Target, a peptide-methionine (R)-S-oxide reductase from Bacteroidota: MKLKKLFFLLIAAICLQNFSACAQTKAEKPLTDLPPVIQNADEYNELEGTEANVILKKGTERPFTGAYHDFKGKGVFICKQCNLPLFRSKDKFNSGTGWPSFDDVIEGNVEELPDADGQRTEIVCSNCKGHLGHVFRGEGFTDKQTRHCANSASLDFVQQVSVKE

Starting design, a 65-residue minibinder: GFQRRQMMIFMEAVGMMPKDDRPSPEELRNNPYVQQMMQARNEDEFRRAMRQFFEEEIRQWRARQ

Backbone model:
Amino acid sequence: MKLKKLFFLLIAAICLQNFSACAQTKAEKPLTDLPPVIQNADEYNELEGTEANVILKKGTERPFTGAYHDFKGKGVFICKQCNLPLFRSKDKFNSGTGWPSFDDVIEGNVEELPDADGQRTEIVCSNCKGHLGHVFRGEGFTDKQTRHCANSASLDFVQQVSVKE
Amino acid sequence: GFQRRQMMIFMEAVGMMPKDDRPSPEELRNNPYVQQMMQARNEDEFRRAMRQFFEEEIRQWRARQ
């Protein structure tokens, strides 16, 4: 009886087509359309008010006043001053502290320095050295045991979306 | 464990407030949102109370500007 073989071949063909279609519908664009990174300090983006106080003077914005503490957009956080990509939205988590928190950084783009208070670890943009905030370890929010606590005033956001090719 | 970690995070956030706006230990002890934090049964209850604490602080700060 050839009917079972025909039915089995039809199911296999459907699964192969569905697998190919699923892979195509899940294709995501790379992180593109980011503004160019500004290398020359004379060309840095202008900073005013809280941005200048945080980025240039190492201040801290008031908790819950920034744009990103409960922001859920998908994409990339870039340096407000020089546009260097710093954090991916996939690494953002809710710490409940009133500042955006990330458990990972874009490799090579966030630098750690001893803070002037002698206790904390400062994080800065590796390109422009603008102040971002502080990093804390061992708190147990995520398996990476790391919280990059950044000021929203140091960041801009570039939305990235999955697109069907 | 979550209570101790979350309370440490709360006190860090209080310490980052401007000195003139920073509540005293007595003001913290008597604050209803701090009392809710101390009675929280899980991280979500703690974080909600902490958010309310800072939202009220922001409201009062804006009223003084």

The target site consists mostly of loops, which carry aromatic residues (Phe64, Trp99, Phe141), basic residues (Arg62, Arg120) and acidic residues (Glu61, Asp70, Glu139). Strands contribute His134, Phe136, Arg147 and Cys149. All structures and binding effects described here are computed, and none is measured.

## Glu12 to Asp

Per the model, binding improves over the starting design on changing Glu12 to Asp in binder helix 1. The starting design cannot be placed reliably on the target, whereas the mutant docks with Asp12 against target Phe136. The shorter side chain may fit better there, although it lies near the like charge of target Glu139, and without an earlier pose the cause is uncertain. Asp12 is carried forward.

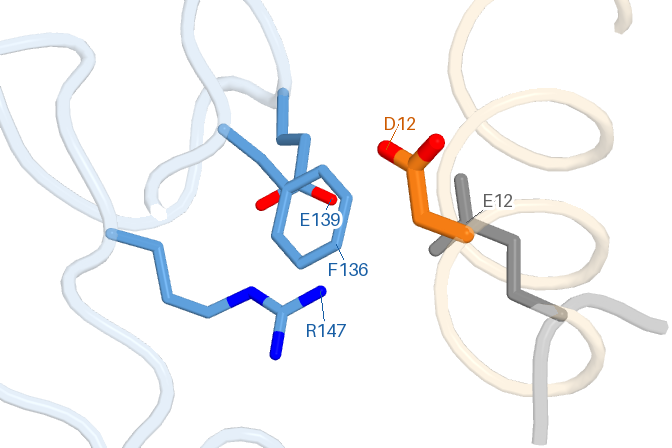
Glu12 to Asp, with the old side chain in gray, the new one in orange, and target Phe136, Glu139 and Arg147 in blue. These views use one predicted model apiece and draw its polar contacts as dashes; the text counts only contacts that most of the models share.

## Arg47 to Glu

According to the structural model, Arg47 to Glu in helix 4 decreases binding. The arginine rests against target Phe141, and with glutamate the binder has no dependable pose. A negative charge appears unwelcome here, so Arg47 stays.

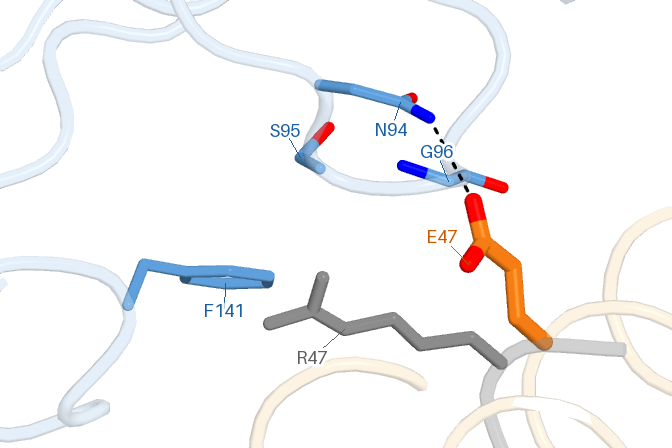
Arg47 to Glu, with target Asn94, Ser95, Gly96 and Phe141.

## Met16 to Glu

Met16 to Glu in helix 1 is a predicted gain for binding. Both side chains sit in a pocket formed by target Trp99, His134, Phe136 and Cys149. Glutamate gives up a backbone hydrogen bond to target Thr60 but adds a salt bridge with target Arg120 and a hydrogen bond to His134. Its carboxylate probably satisfies polar partners that methionine leaves unused. Binder Arg47 also gains a hydrogen bond to the backbone of target Asn94. Glu16 is kept.

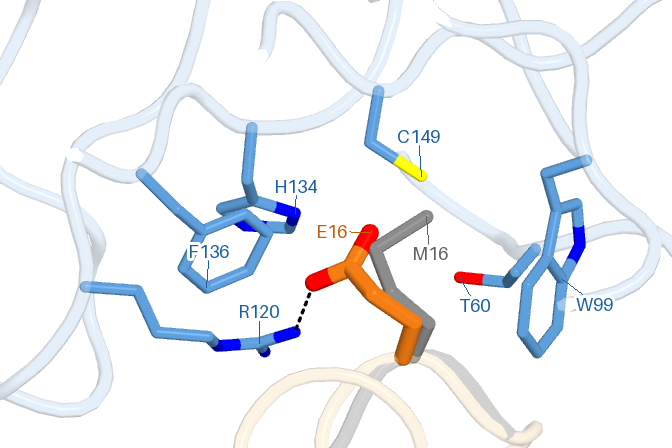
Met16 to Glu, with target Thr60, Trp99, Arg120, His134, Phe136 and Cys149.

## Gln6 to Ile

Modelled binding rises above that of the best design so far after Gln6 to Ile in helix 1. Neither residue touches the target consistently, so the effect is presumably indirect. Binder Arg5 gains a hydrogen bond to the backbone of target Glu139, binder Met50 meets target Thr97, and binder Arg51 forms a salt bridge with target Asp70. Binder Ala13 loses its contact with Thr97. Ile6 is carried forward.

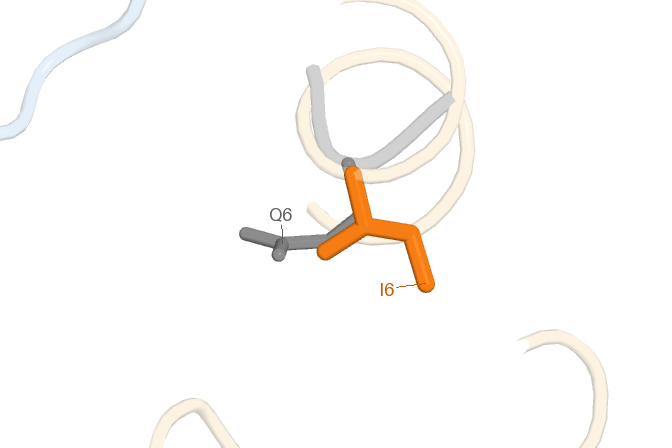
Gln6 to Ile, with no target residue near enough to be drawn.

## Gly15 to Trp

The model indicates that Gly15 to Trp in helix 1 weakens binding. The backbone hydrogen bond to target Arg120 persists, the indole lies against target Asp117 and Arg120, and binder Ala13 again touches target Thr97. These added contacts do not explain the decline. Gly15 is retained.

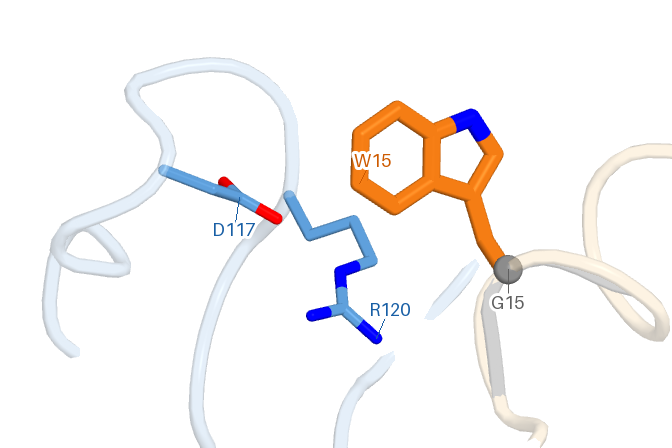
Gly15 to Trp, with target Asp117 and Arg120.

## Trp61 to Gln

Trp61 to Gln in helix 4 is a computed loss for binding. Tryptophan lies against target Arg62, whereas glutamine hydrogen-bonds to it. Binder Ile58 also loses contact with Arg62, while binder Ala13 regains target Thr97. A broad aromatic face seems to suit this arginine better than a small polar group, and Trp61 stays.

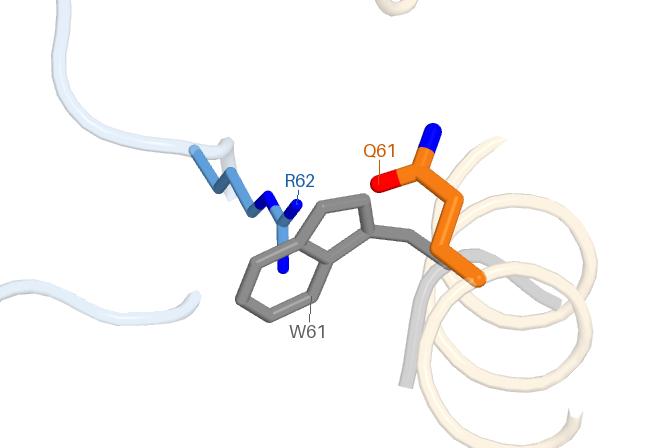
Trp61 to Gln, with target Arg62.

## Phe54 to Leu

Predicted binding falls sharply after Phe54 to Leu in helix 4. The phenyl ring nestles among target Pro63, Phe64 and Trp99, and the leucine mutant cannot be docked with confidence. Hydrophobicity alone appears insufficient, suggesting that this cluster needs the size and flat shape of the ring. Phe54 is retained.

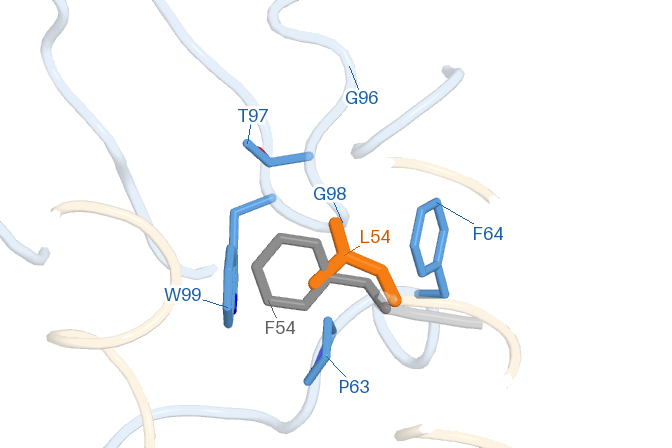
Phe54 to Leu, overlaid on the earlier design's pose, with target Pro63, Phe64, Gly96, Thr97, Gly98 and Trp99.

## Glu55 to Leu

According to the structural model, Glu55 to Leu in helix 4 increases binding. Both residues contact target Phe64, so the difference probably lies in their chemistry: leucine offers the ring a nonpolar surface without the cost of partly burying a charge. Leu55 joins the best design so far.

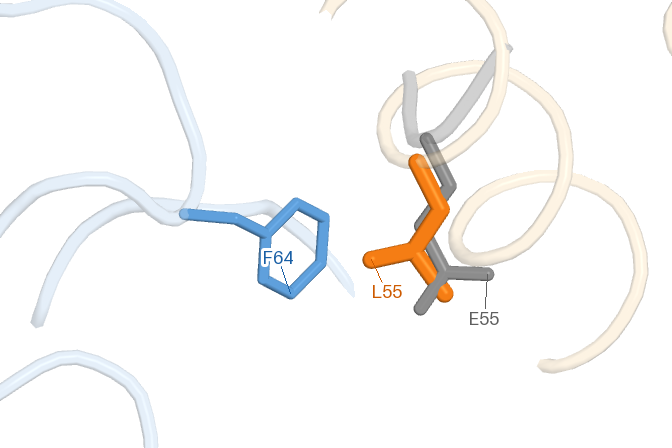
Glu55 to Leu, with target Phe64.

## Glu16 to Tyr

Glu16 to Tyr is a large predicted loss for binding. Glutamate fills its pocket while bonding to target Arg120 and His134, but tyrosine leaves the binder without a reliable placement. The bulky, neutral ring cannot form the salt bridge and may also crowd the pocket. Glu16 stays.

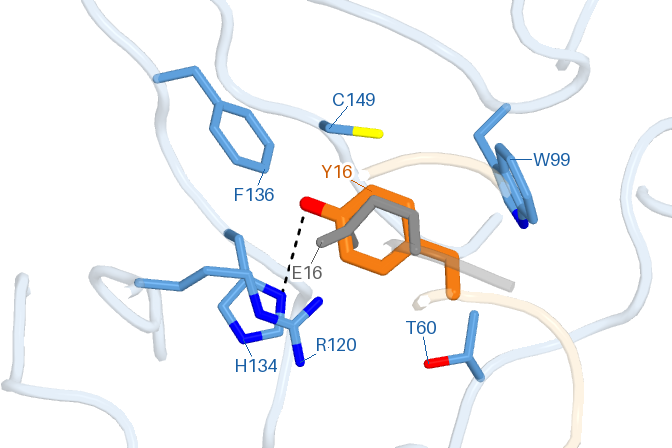
Glu16 to Tyr, with target Thr60, Trp99, Arg120, His134, Phe136 and Cys149.

## Arg47 to Ser

Per the model, binding stays about level after Arg47 to Ser. Serine only grazes target Gly96, giving up the hydrogen bond to target Asn94 and the contact with target Phe141. Binder Ile58 meanwhile exchanges target Thr65 for Pro63. The arginine's contacts thus look dispensable, which suggests that glutamate's charge caused the earlier setback here. With no clear gain, Arg47 remains.

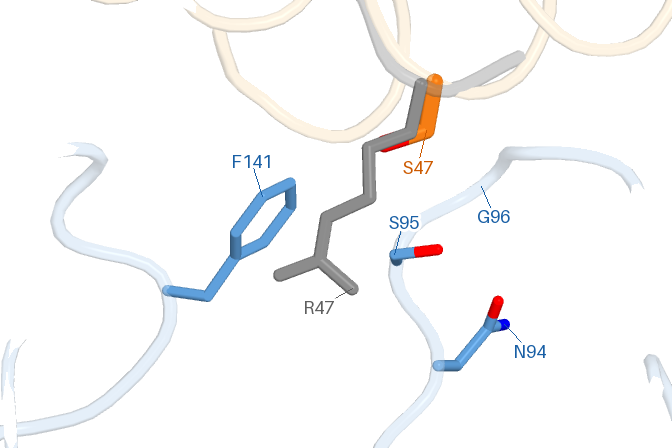
Arg47 to Ser, with target Asn94, Ser95, Gly96 and Phe141.

## Glu16 to Ile

In the structural model, Glu16 to Ile reduces binding. Isoleucine touches the same pocket residues and restores the backbone hydrogen bond to target Thr60, but makes no polar bond to target Arg120 or His134. Like methionine, it appears to fit the space without matching its charge. Glu16 is retained.

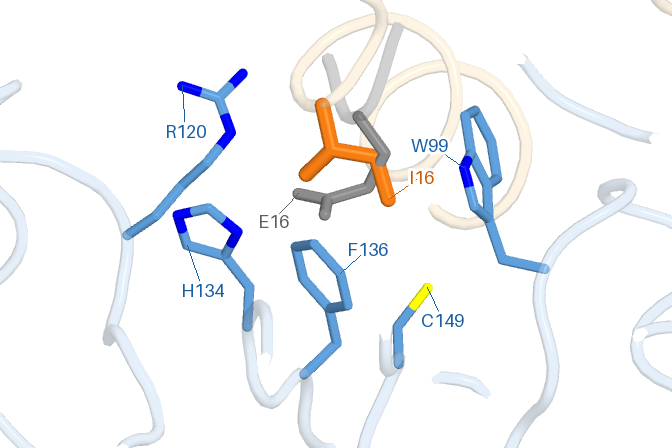
Glu16 to Ile, with target Trp99, Arg120, His134, Phe136 and Cys149.

## Asp21 to Glu

Asp21 to Glu, in the binder loop after helix 1, is a modelled loss for binding. Both acids form a salt bridge with target Arg62, and glutamate also leans against it. The contacts give no clear reason for the result, although a longer side chain may cost more to hold in place. Asp21 stays.

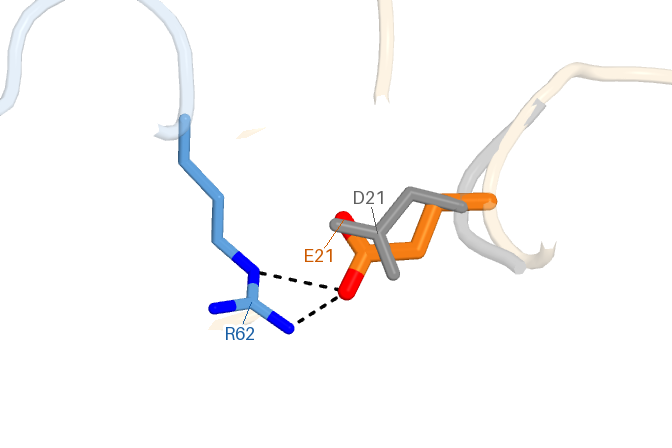
Asp21 to Glu, with target Arg62.

## Ile58 to Asp

Computed binding drops below that of the best design so far after Ile58 to Asp in helix 4. Isoleucine sits against target Arg62 and Thr65. Aspartate replaces this packing with a salt bridge to Arg62, which also pairs with binder Glu57. The new ion pairs apparently do not repay the lost nonpolar contact, and Ile58 is kept.

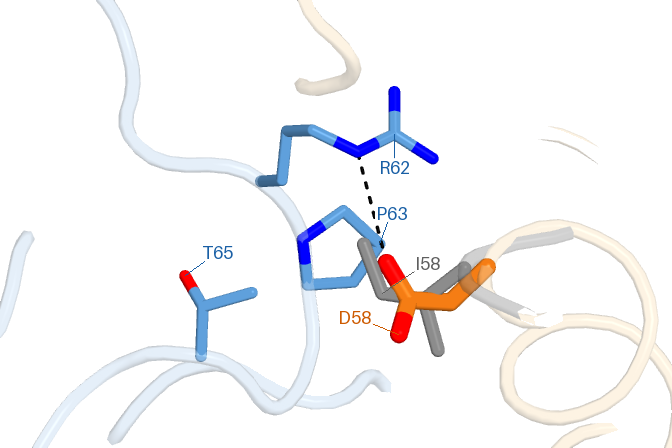
Ile58 to Asp, with target Arg62, Pro63 and Thr65.

## Glu43 to Gln

According to the model, Glu43 to Gln in helix 4 leaves binding essentially unaffected. Glutamate only brushes target Phe141, and glutamine makes similarly light contact with target Gly140 and Phe141. Binder Arg47 additionally reaches target Ser95. Charge seems to matter little at this peripheral position, and Glu43 remains.

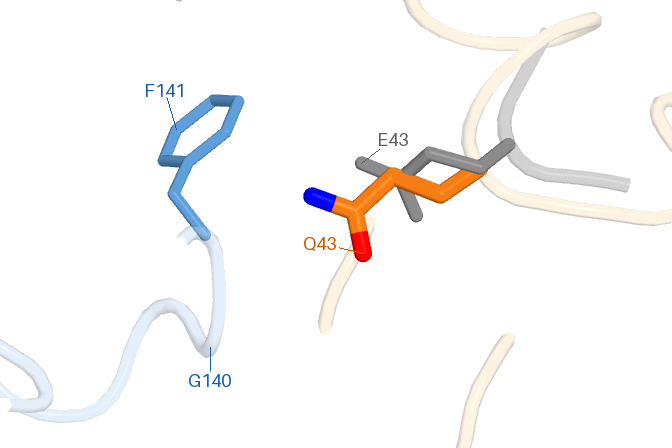
Glu43 to Gln, with target Gly140 and Phe141.

## Glu16 to Lys

Glu16 to Lys is a severe predicted loss for binding. Where glutamate pairs with target Arg120 and His134, lysine yields no well-defined complex. Reversing the charge removes the basis of the salt bridge and probably introduces repulsion from Arg120. Glu16 stays.

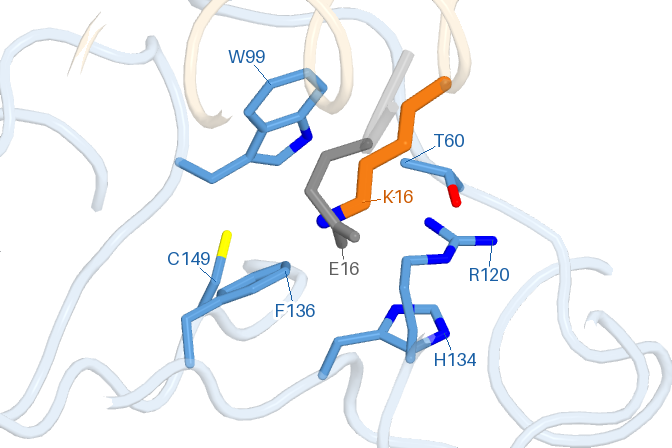
Glu16 to Lys, with target Thr60, Trp99, Arg120, His134, Phe136 and Cys149.

## Arg5 to Met

Modelled binding declines steeply after Arg5 to Met in helix 1. Arginine lies along target Glu139 and hydrogen-bonds to its backbone, whereas methionine scarcely reaches it. The substitution likely removes an anchor on this loop, along with a positive charge that may offset the closeness of binder Asp12 to Glu139. Arg5 is retained.

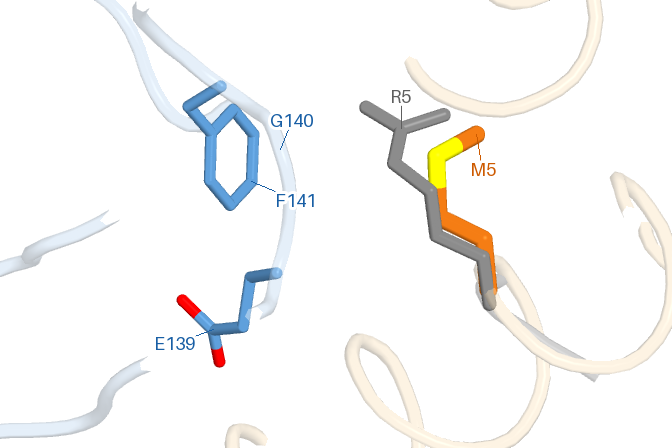
Arg5 to Met, with target Glu139, Gly140 and Phe141.

## Final design and target preferences

The best design overall: GFQRRIMMIFMDAVGEMPKDDRPSPEELRNNPYVQQMMQARNEDEFRRAMRQFFLEEIRQWRARQ

It combines Gln6 to Ile, Glu12 to Asp, Met16 to Glu and Glu55 to Leu. It is predicted to bind far better than the starting design, with a confidently modelled interface.

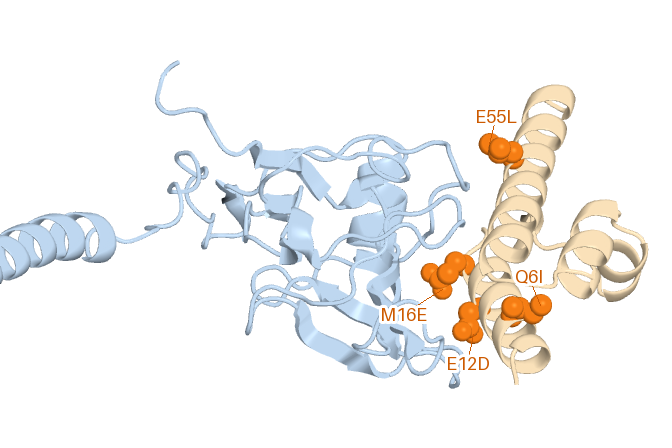
The final complex, with the target in pale blue, the binder in pale orange, and side chains that differ from the start as orange spheres.

In binder helix 1, the predictions favor glutamate at position 16, where it combines pocket packing with polar bonds to target Arg120 and His134. They also favor arginine at 5 against target Glu139, aspartate at 12 against target Phe136, and, apparently indirectly, isoleucine at 6.

In helix 4, they favor nonpolar packing: phenylalanine at 54 among target Pro63, Phe64 and Trp99, and leucine at 55 beside Phe64. Target Arg62 is best served by packing from binder Ile58 and Trp61, with a salt bridge from Asp21 in the binder loop. Binder positions 43 and 47 tolerate the neutral polar residues tried.

The predictions argue most strongly against tyrosine or lysine at binder position 16, leucine at 54 and methionine at 5. They also disfavor a purely nonpolar residue at 16, tryptophan at 15, glutamate at 21 or 47, and trading the packing at 58 or 61 for polar bonds.